The starting design is an 81-residue minibinder that lays two helices against its target, an NlpC/P60 domain-containing protein.

Target: MVYTRQDIITEARDWIGTPYQHQASRKGAGCDCLGLIRGLFRLLHNNEPQVPVDYAPEWAELNGEDQLLNAAHRYLHQVQGPLQAPKPAELVLFRWAPQSPCKHLGLMSTRDHFIHAYEAVGVVESPMVPMWRRKIAGRFSFFPID

Starting design: SEQEKKDEEWIEEQKKRGIEEAADYAKEKAKEFIEENKDKLGGENLEEALKKYLKRLIEVMIFQMIYMFNWERKALEERRQ

Structure prediction before any mutation:
């Protein structure tokens, strides 16, 4: 059956309260920021993307690669338009500092909120305040763009 | 080092900008809250509800800013290496 944008948001909300656990992707038991998105991808495609993001210091030094951004381009559909105006059900990637690789991701649940995993907190729905909004480095969709 | 100084200056500018942006954001959210609730609540009840709403929003924004500044510093340290 075909999943809708609302189905993805509903699934992401069901992950809220999952504890933070580095490199995990287990609803209710533990996940990190990528682990949440891997869980959503599994729901839609019944498989997982191959993303070795937790090698970032060594990978970035050797290749200079933005591994999360590259994976998003490979497995998802880039959304065109202003980076700071993401829409519900879009995946947003964040980079903490200019010219740094993307290190965080979240799913827009409304125009003003996103669902993501905070280190030391777990999966929450947070307001997309200006400081977070300014860090958006990419917008992507799980669904084809027309 | 010179790069460390530049990075600290950038962090300080992000803090200043973040505080200004948070104040503006809270003002906009207060306007929205009032508009959404003015027909449902009396004046004093509306004021009390607004204060509670803003207090919680401000607490969330402070947490988000502290979290973000810590990660910005870590990212700059990684970039220098």
């Amino acid at each position: 059956m075909v999943y809708t944008r609302q189905d993805i948001i509903t699934e992401a909300r069901d992950w809220i309260g999952t504890p933070y656990q580095h490199q995990a992707s287990r609803k209710g038991a533990g996940c990190d920021c990528l682990g949440l998105i891997r869980g959503l991808f599994r729901l839609l495609h019944n498989n997982e993307p191959q993303v070795p993001v937790d090698y970032a210091p060594e990978w970035a030094e050797l290749n200079g690669e933005d591994q999360l951004l590259n994976a998003a381009h490979r497995y998802l559909h880039q959304v065109q338009g202003p980076l700071q105006a993401p829409k519900p059900a879009e995946l947003v990637l964040f980079r903490w500092a200019p010219q740094s690789p993307c290190k965080h991701l979240g799913l827009m649940s409304t125009r003003d909120h996103f669902i993501h995993a905070y280190e030391a907190v777990g999966v929450v729905e947070s307001p997309m305040v200006p400081m977070w909004r300014r860090k958006i480095a990419g917008r992507f969709s799980f669904f084809p763009i027309d | 080092s010179e790069q460390e100084k530049k990075d600290e200056e950038w962090i300080e500018e992000q803090k200043k900008r973040g505080i200004e942006e948070a104040a503006d954001y809270a003002k906009e959210k207060a306007k929205e809250f009032i508009e959404e609730n003015k027909d449902k609540l009396g004046g004093e009840n509306l004021e009390e509800a607004l204060k509670k709403y803003l207090k919680r929003l401000i607490e969330v924004m402070i947490f988000q800013m502290i979290y973000m500044f810590n990660w910005e510093r870590k990212a700059l340290e990684e970039r220098r290496q």

The binder's second helix supplies most of the interface, covering a largely nonpolar surface formed by target Trp96, Tyr118, Pro127, Val129, Met131 and Trp132, with Lys135 alongside. The first helix adds polar contacts: binder Gln14 and Glu21 engage target Arg134, and binder Lys29 pairs with target Asp112. All structures here are computed, and every outcome is an assessment of the predicted interface rather than a measurement. Each step modifies the baseline, meaning the best design so far.

Step 1 puts methionine in place of binder Glu72, a second-helix residue that forms a salt bridge with target Lys135. Computed binding goes up, and the variant becomes the baseline. Met72 gives up the charge pair but lies against target Trp96, Met131 and Lys135, so added nonpolar contact probably outweighs the loss in this setting.

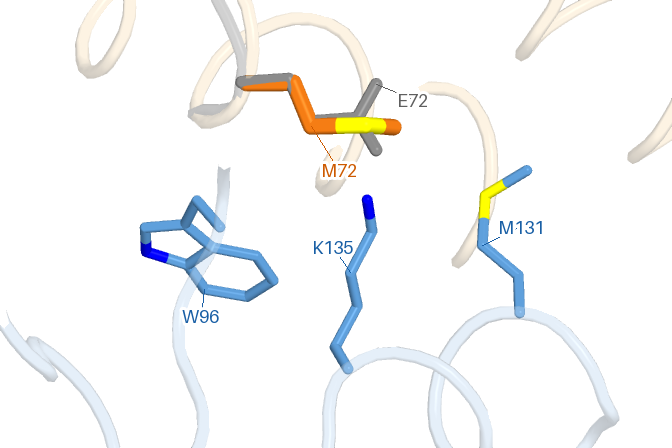
Methionine in place of Glu72, with the old side chain gray, the new one orange, and target Trp96, Met131 and Lys135 blue. In every panel, a dashed line is a polar contact in that particular model; only those that persist from model to model count as bonds in the text.

Step 2 combines arginine in place of binder Trp71, which rests on target Trp96, with glutamate in place of Met72, which touches target Trp96, Met131 and Lys135. The pair ranks higher and is carried forward. Arg71 still meets Trp96, Glu72 regains its salt bridge, and the backbone of binder Gln64 gains a hydrogen bond to target Trp132. Only Arg71 now differs from the start, so it accounts for the net gain, perhaps because its cationic group suits the aromatic ring.

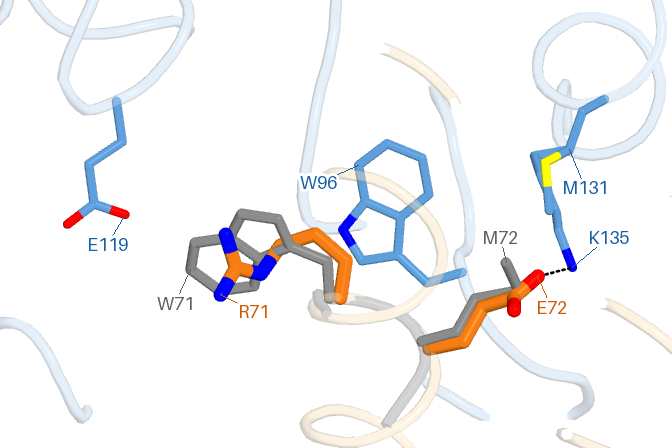
Arginine in place of Trp71 and glutamate in place of Met72, with target Trp96, Glu119, Met131 and Lys135.

Step 3 tries lysine in place of binder Glu72, which now touches target Trp96 as well as pairing with Lys135. The predicted effect is negative, and glutamate stays. Lys72 reaches both residues but brings positive charge close to target Arg134 and Lys135, making repulsion the likely cause. Binder Tyr67 also loses contact with target Trp96.

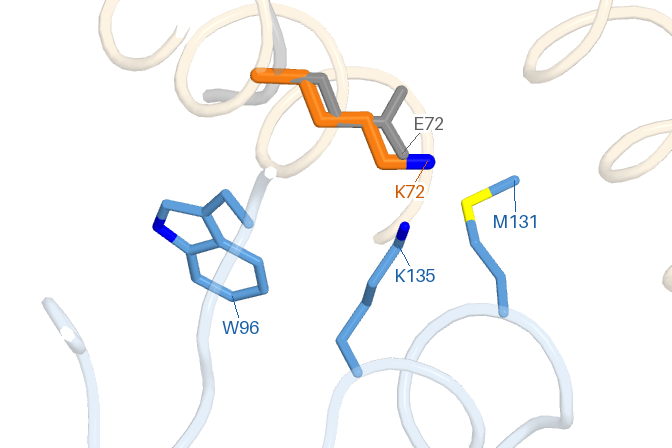
Lysine in place of Glu72, with target Trp96, Met131 and Lys135.

Step 4 puts tryptophan in place of binder Arg17, a first-helix residue lying against target Arg134 despite their like charges. The ranking is about the same, so the baseline stands. Trp17 only grazes Arg134, and any relief from repulsion may be offset by lost contact.

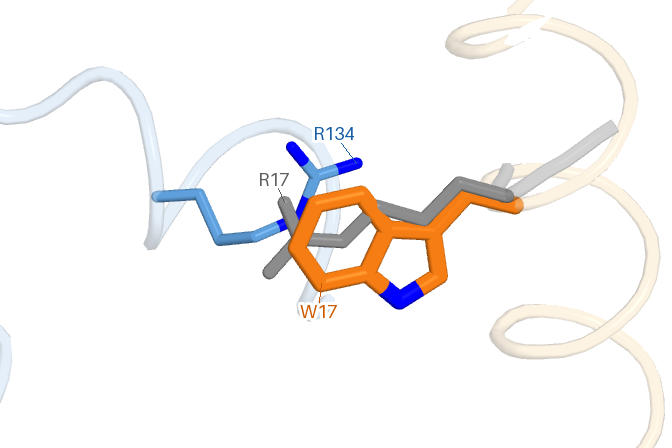
Tryptophan in place of Arg17, with target Arg134.

Step 5 tests serine in place of binder Gln64, which sits in the second helix against target Pro127, Val129 and Trp132 and hydrogen-bonds to the Pro127 backbone. The substitution is predicted to be tolerated, without a gain, and is not kept. Ser64 touches target Met131 and hydrogen-bonds to Trp132. Binder Met61 also gains contact with Met131, while binder Phe69 loses it and Glu72 leaves target Trp96. These exchanges seem to balance.

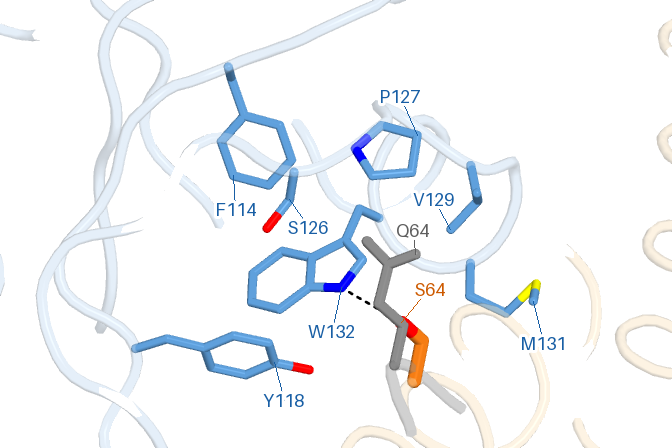
Serine in place of Gln64, with target residues including Pro127, Val129, Met131 and Trp132.

Step 6 puts lysine in place of binder Arg17, the neighbour of target Arg134. Computed binding holds level, and arginine remains. Lys17 preserves both the contact and the like-charge pairing, which plausibly explains why so little changes.

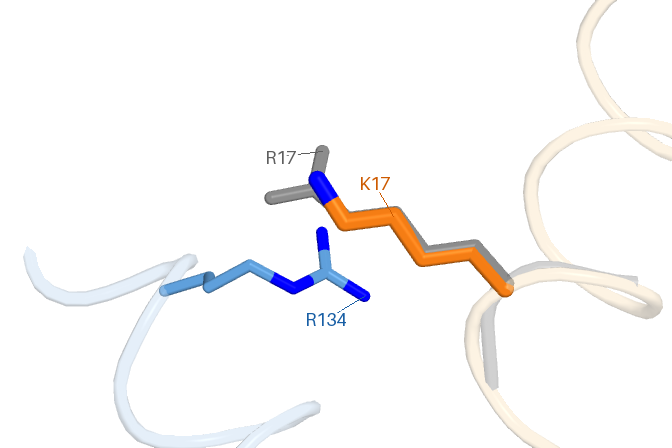
Lysine in place of Arg17, with target Arg134.

Step 7 introduces proline in place of binder Arg17, beside target Arg134, and glycine in place of binder Ala75, which brushes target Trp96, Ala97 and Ser100. The variant ranks far lower and is dropped. Pro17 makes no stable contact, and Gly75 only skims target Glu61 and Lys103. Binder Gln14 loses its hydrogen bond to Arg134, and binder Gln64 its packing against target Pro127 and Val129. Proline and glycine both tend to destabilize helices, so either or both could be responsible.

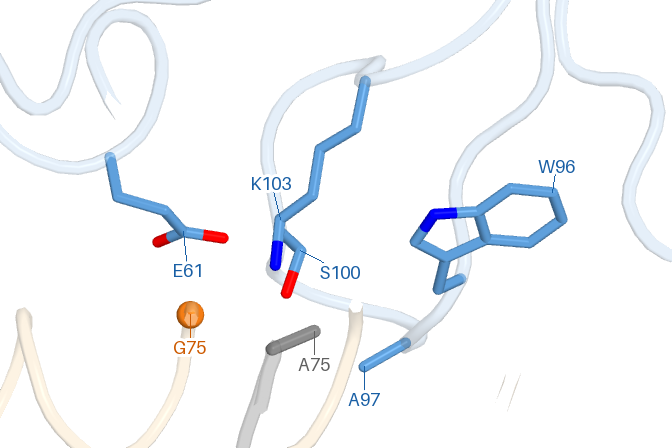
Glycine in place of Ala75, with target Glu61, Trp96, Ala97, Ser100 and Lys103.

Step 8 tries tryptophan in place of binder Glu72, which contacts target Trp96 and Lys135. The predicted effect is neutral, leaving the baseline as it is. Trp72 lies against target Trp96, Met131 and Lys135 and hydrogen-bonds to the Trp96 backbone. These contacts apparently make up for the missing salt bridge and no more.

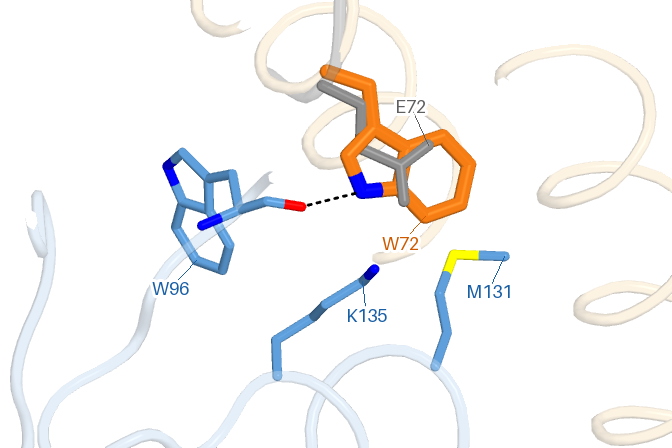
Tryptophan in place of Glu72, with target Trp96, Met131 and Lys135.

Step 9 puts isoleucine in place of binder Met61, a second-helix residue resting on target Val129. It ranks alongside the baseline and is not adopted. The shorter, branched side chain hardly reaches Val129, and binder Glu72 loses contact with target Trp96, suggesting that neither contact contributes much here.

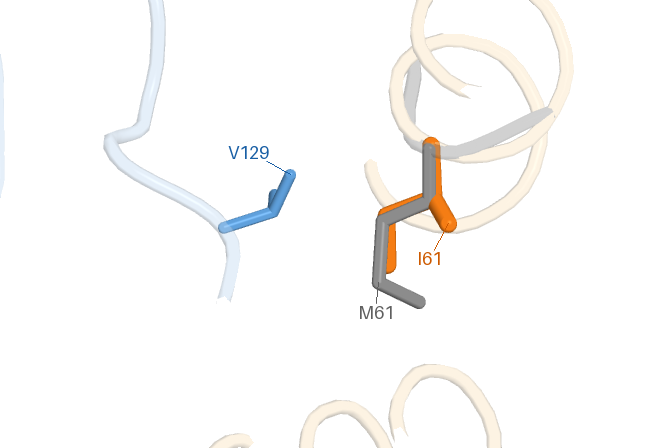
Isoleucine in place of Met61, with target Val129.

Step 10 pairs histidine in place of binder Met68 with valine in place of Arg71. Both old residues touch target Trp96, and Met68 also meets target Met131, Trp132 and Lys135. Computed binding is essentially unchanged, and neither substitution is kept. The new residues retain those neighbours, with His68 adding hydrogen bonds to Trp132 and Lys135. Binder Gln64, however, loses its hold on target Pro127 and Val129, which may cancel any benefit.

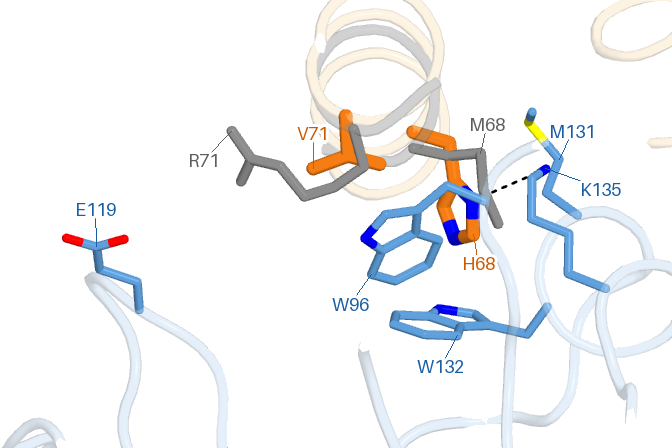
Histidine in place of Met68 and valine in place of Arg71, with target Trp96, Glu119, Met131, Trp132 and Lys135.

Step 11 tests methionine in place of binder Gln64, which contacts target Pro127, Val129 and Trp132. The substitution is predicted to be advantageous and enters the baseline. Met64 keeps those neighbours and the backbone hydrogen bond to Trp132, and extends to target Phe114 and Ser126. The hydrogen bond to Pro127 disappears, as does some packing by binder Tyr67, Phe69 and Glu72. A flexible nonpolar chain probably fits this hydrophobic patch well enough to repay those losses.

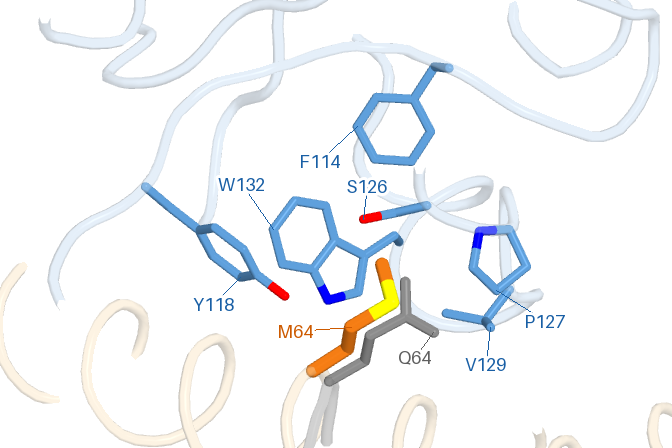
Methionine in place of Gln64, with target Phe114, Tyr118, Ser126, Pro127, Val129 and Trp132.

Step 12 puts threonine in place of binder Lys29, the first-helix residue that forms a salt bridge with target Asp112. Computed binding goes down sharply, so lysine stays. The variant cannot be placed reliably on the target, leaving its contacts unknown. Loss of the charge pair is a plausible cause, though threonine's weaker preference for helices could also matter.

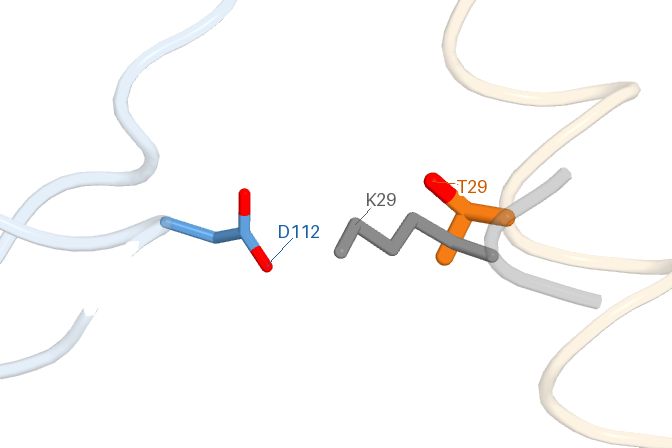
Threonine in place of Lys29, with target Asp112.

Step 13 combines valine in place of binder Met61, on target Val129, with arginine in place of binder Met64, in the patch around target Phe114 and Trp132. The pair ranks far worse and is discarded. No dependable binding arrangement emerges. Burying a charge among nonpolar residues could be costly, but the effect of arginine cannot be separated from that of valine.

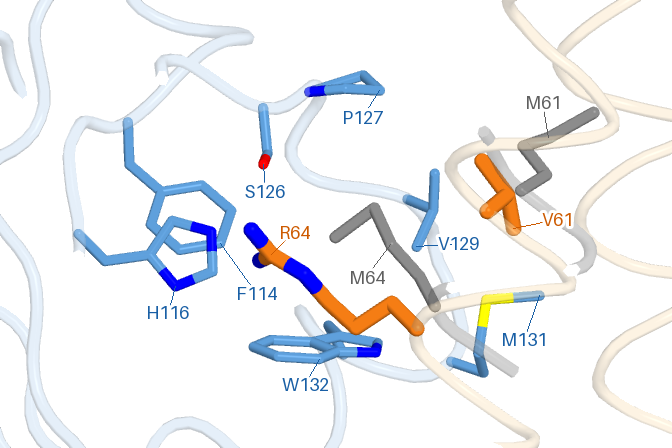
Valine in place of Met61 and arginine in place of Met64, overlaid on the earlier pose, with target residues including Phe114, Pro127, Val129 and Trp132.

Step 14 again puts methionine in place of binder Glu72, which touches target Trp96 and pairs with Lys135. The ranking hardly moves, and glutamate is retained. Met72 meets only Trp96, while binder Phe69 regains contact with target Met131. With Arg71 and Met64 now in the binder, methionine lacks the wider contacts it makes in step 1, which may explain the different outcome.

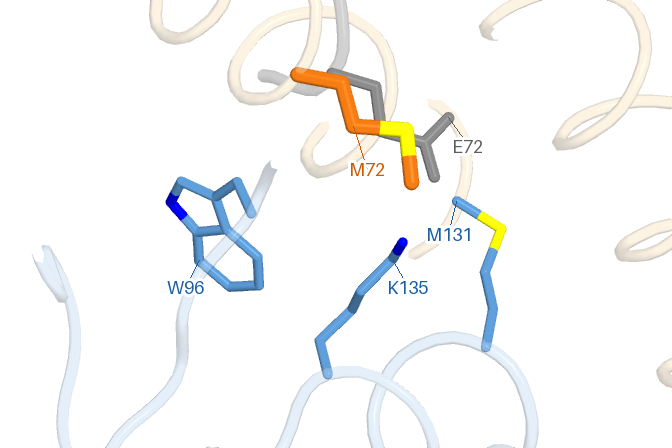
Methionine in place of Glu72, with target Trp96, Met131 and Lys135.

Step 15 tries leucine in place of binder Ala75, a second-helix residue in glancing contact with target Trp96, Ala97 and Ser100. This is predicted to be damaging, and alanine stays. Leu75 sits more fully against Trp96 and Ala97, and binder Phe69 picks up target Met131. These added contacts do not explain the decline.

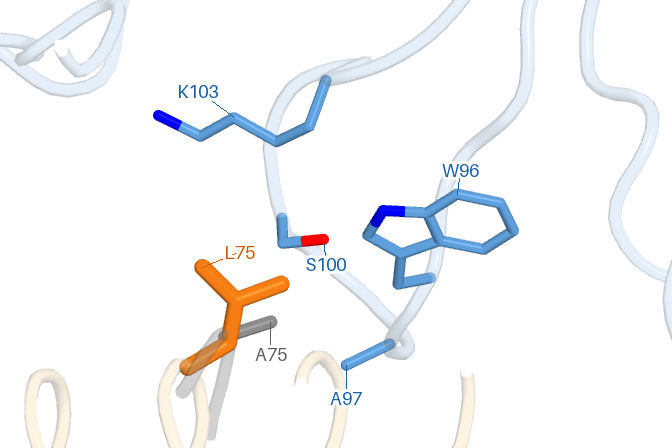
Leucine in place of Ala75, with target Trp96, Ala97, Ser100 and Lys103.

Step 16 introduces proline in place of binder Met64, in the patch around target Phe114, and arginine in place of binder Tyr67, which lies on target Tyr118 and Trp132. The predicted effect is strongly negative, and the baseline stands. The binder shifts: both new residues touch Tyr118, and Arg67 forms a salt bridge with target Glu119. Binder Glu21 and Val60 find new contacts, but the first helix loses some with target Pro130 and Arg134. Helix distortion by proline and lost nonpolar packing at both positions may each contribute.

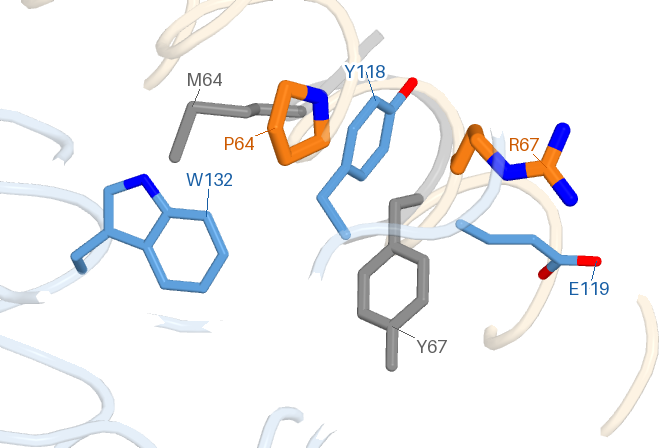
Proline in place of Met64 and arginine in place of Tyr67, with the old binder overlaid on the new pose beside target Tyr118, Glu119 and Trp132.

The best design overall is the baseline from step 11, with methionine in place of Gln64 and arginine in place of Trp71. It ranks far better than the start, and its interface is predicted with confidence.

Final design: SEQEKKDEEWIEEQKKRGIEEAADYAKEKAKEFIEENKDKLGGENLEEALKKYLKRLIEVMIFMMIYMFNRERKALEERRQ

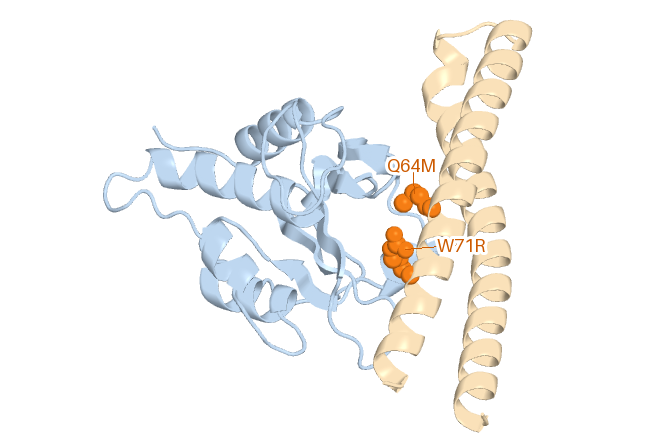
The final complex, with the target pale blue, the binder pale orange, and binder Met64 and Arg71 as orange spheres.

Against this target, the predictions favor a mostly nonpolar face on the binder's second helix. Methionine at position 64 reaches the patch around target Phe114 and Trp132, supported by binder Phe63, Tyr67 and Met68, while arginine is preferred to tryptophan at position 71, beside target Trp96. On the first helix, they favor keeping Lys29 opposite target Asp112.

Other binder positions appear more permissive. Position 17 accepts arginine, lysine or tryptophan, position 61 methionine or isoleucine, and position 72 glutamate, methionine or tryptophan. The predictions argue against positive charge at position 72, near target Arg134 and Lys135, and against enlarging binder Ala75 to leucine. Proline or glycine within the helices and arginine at position 64 also look best avoided, although that evidence comes only from paired substitutions.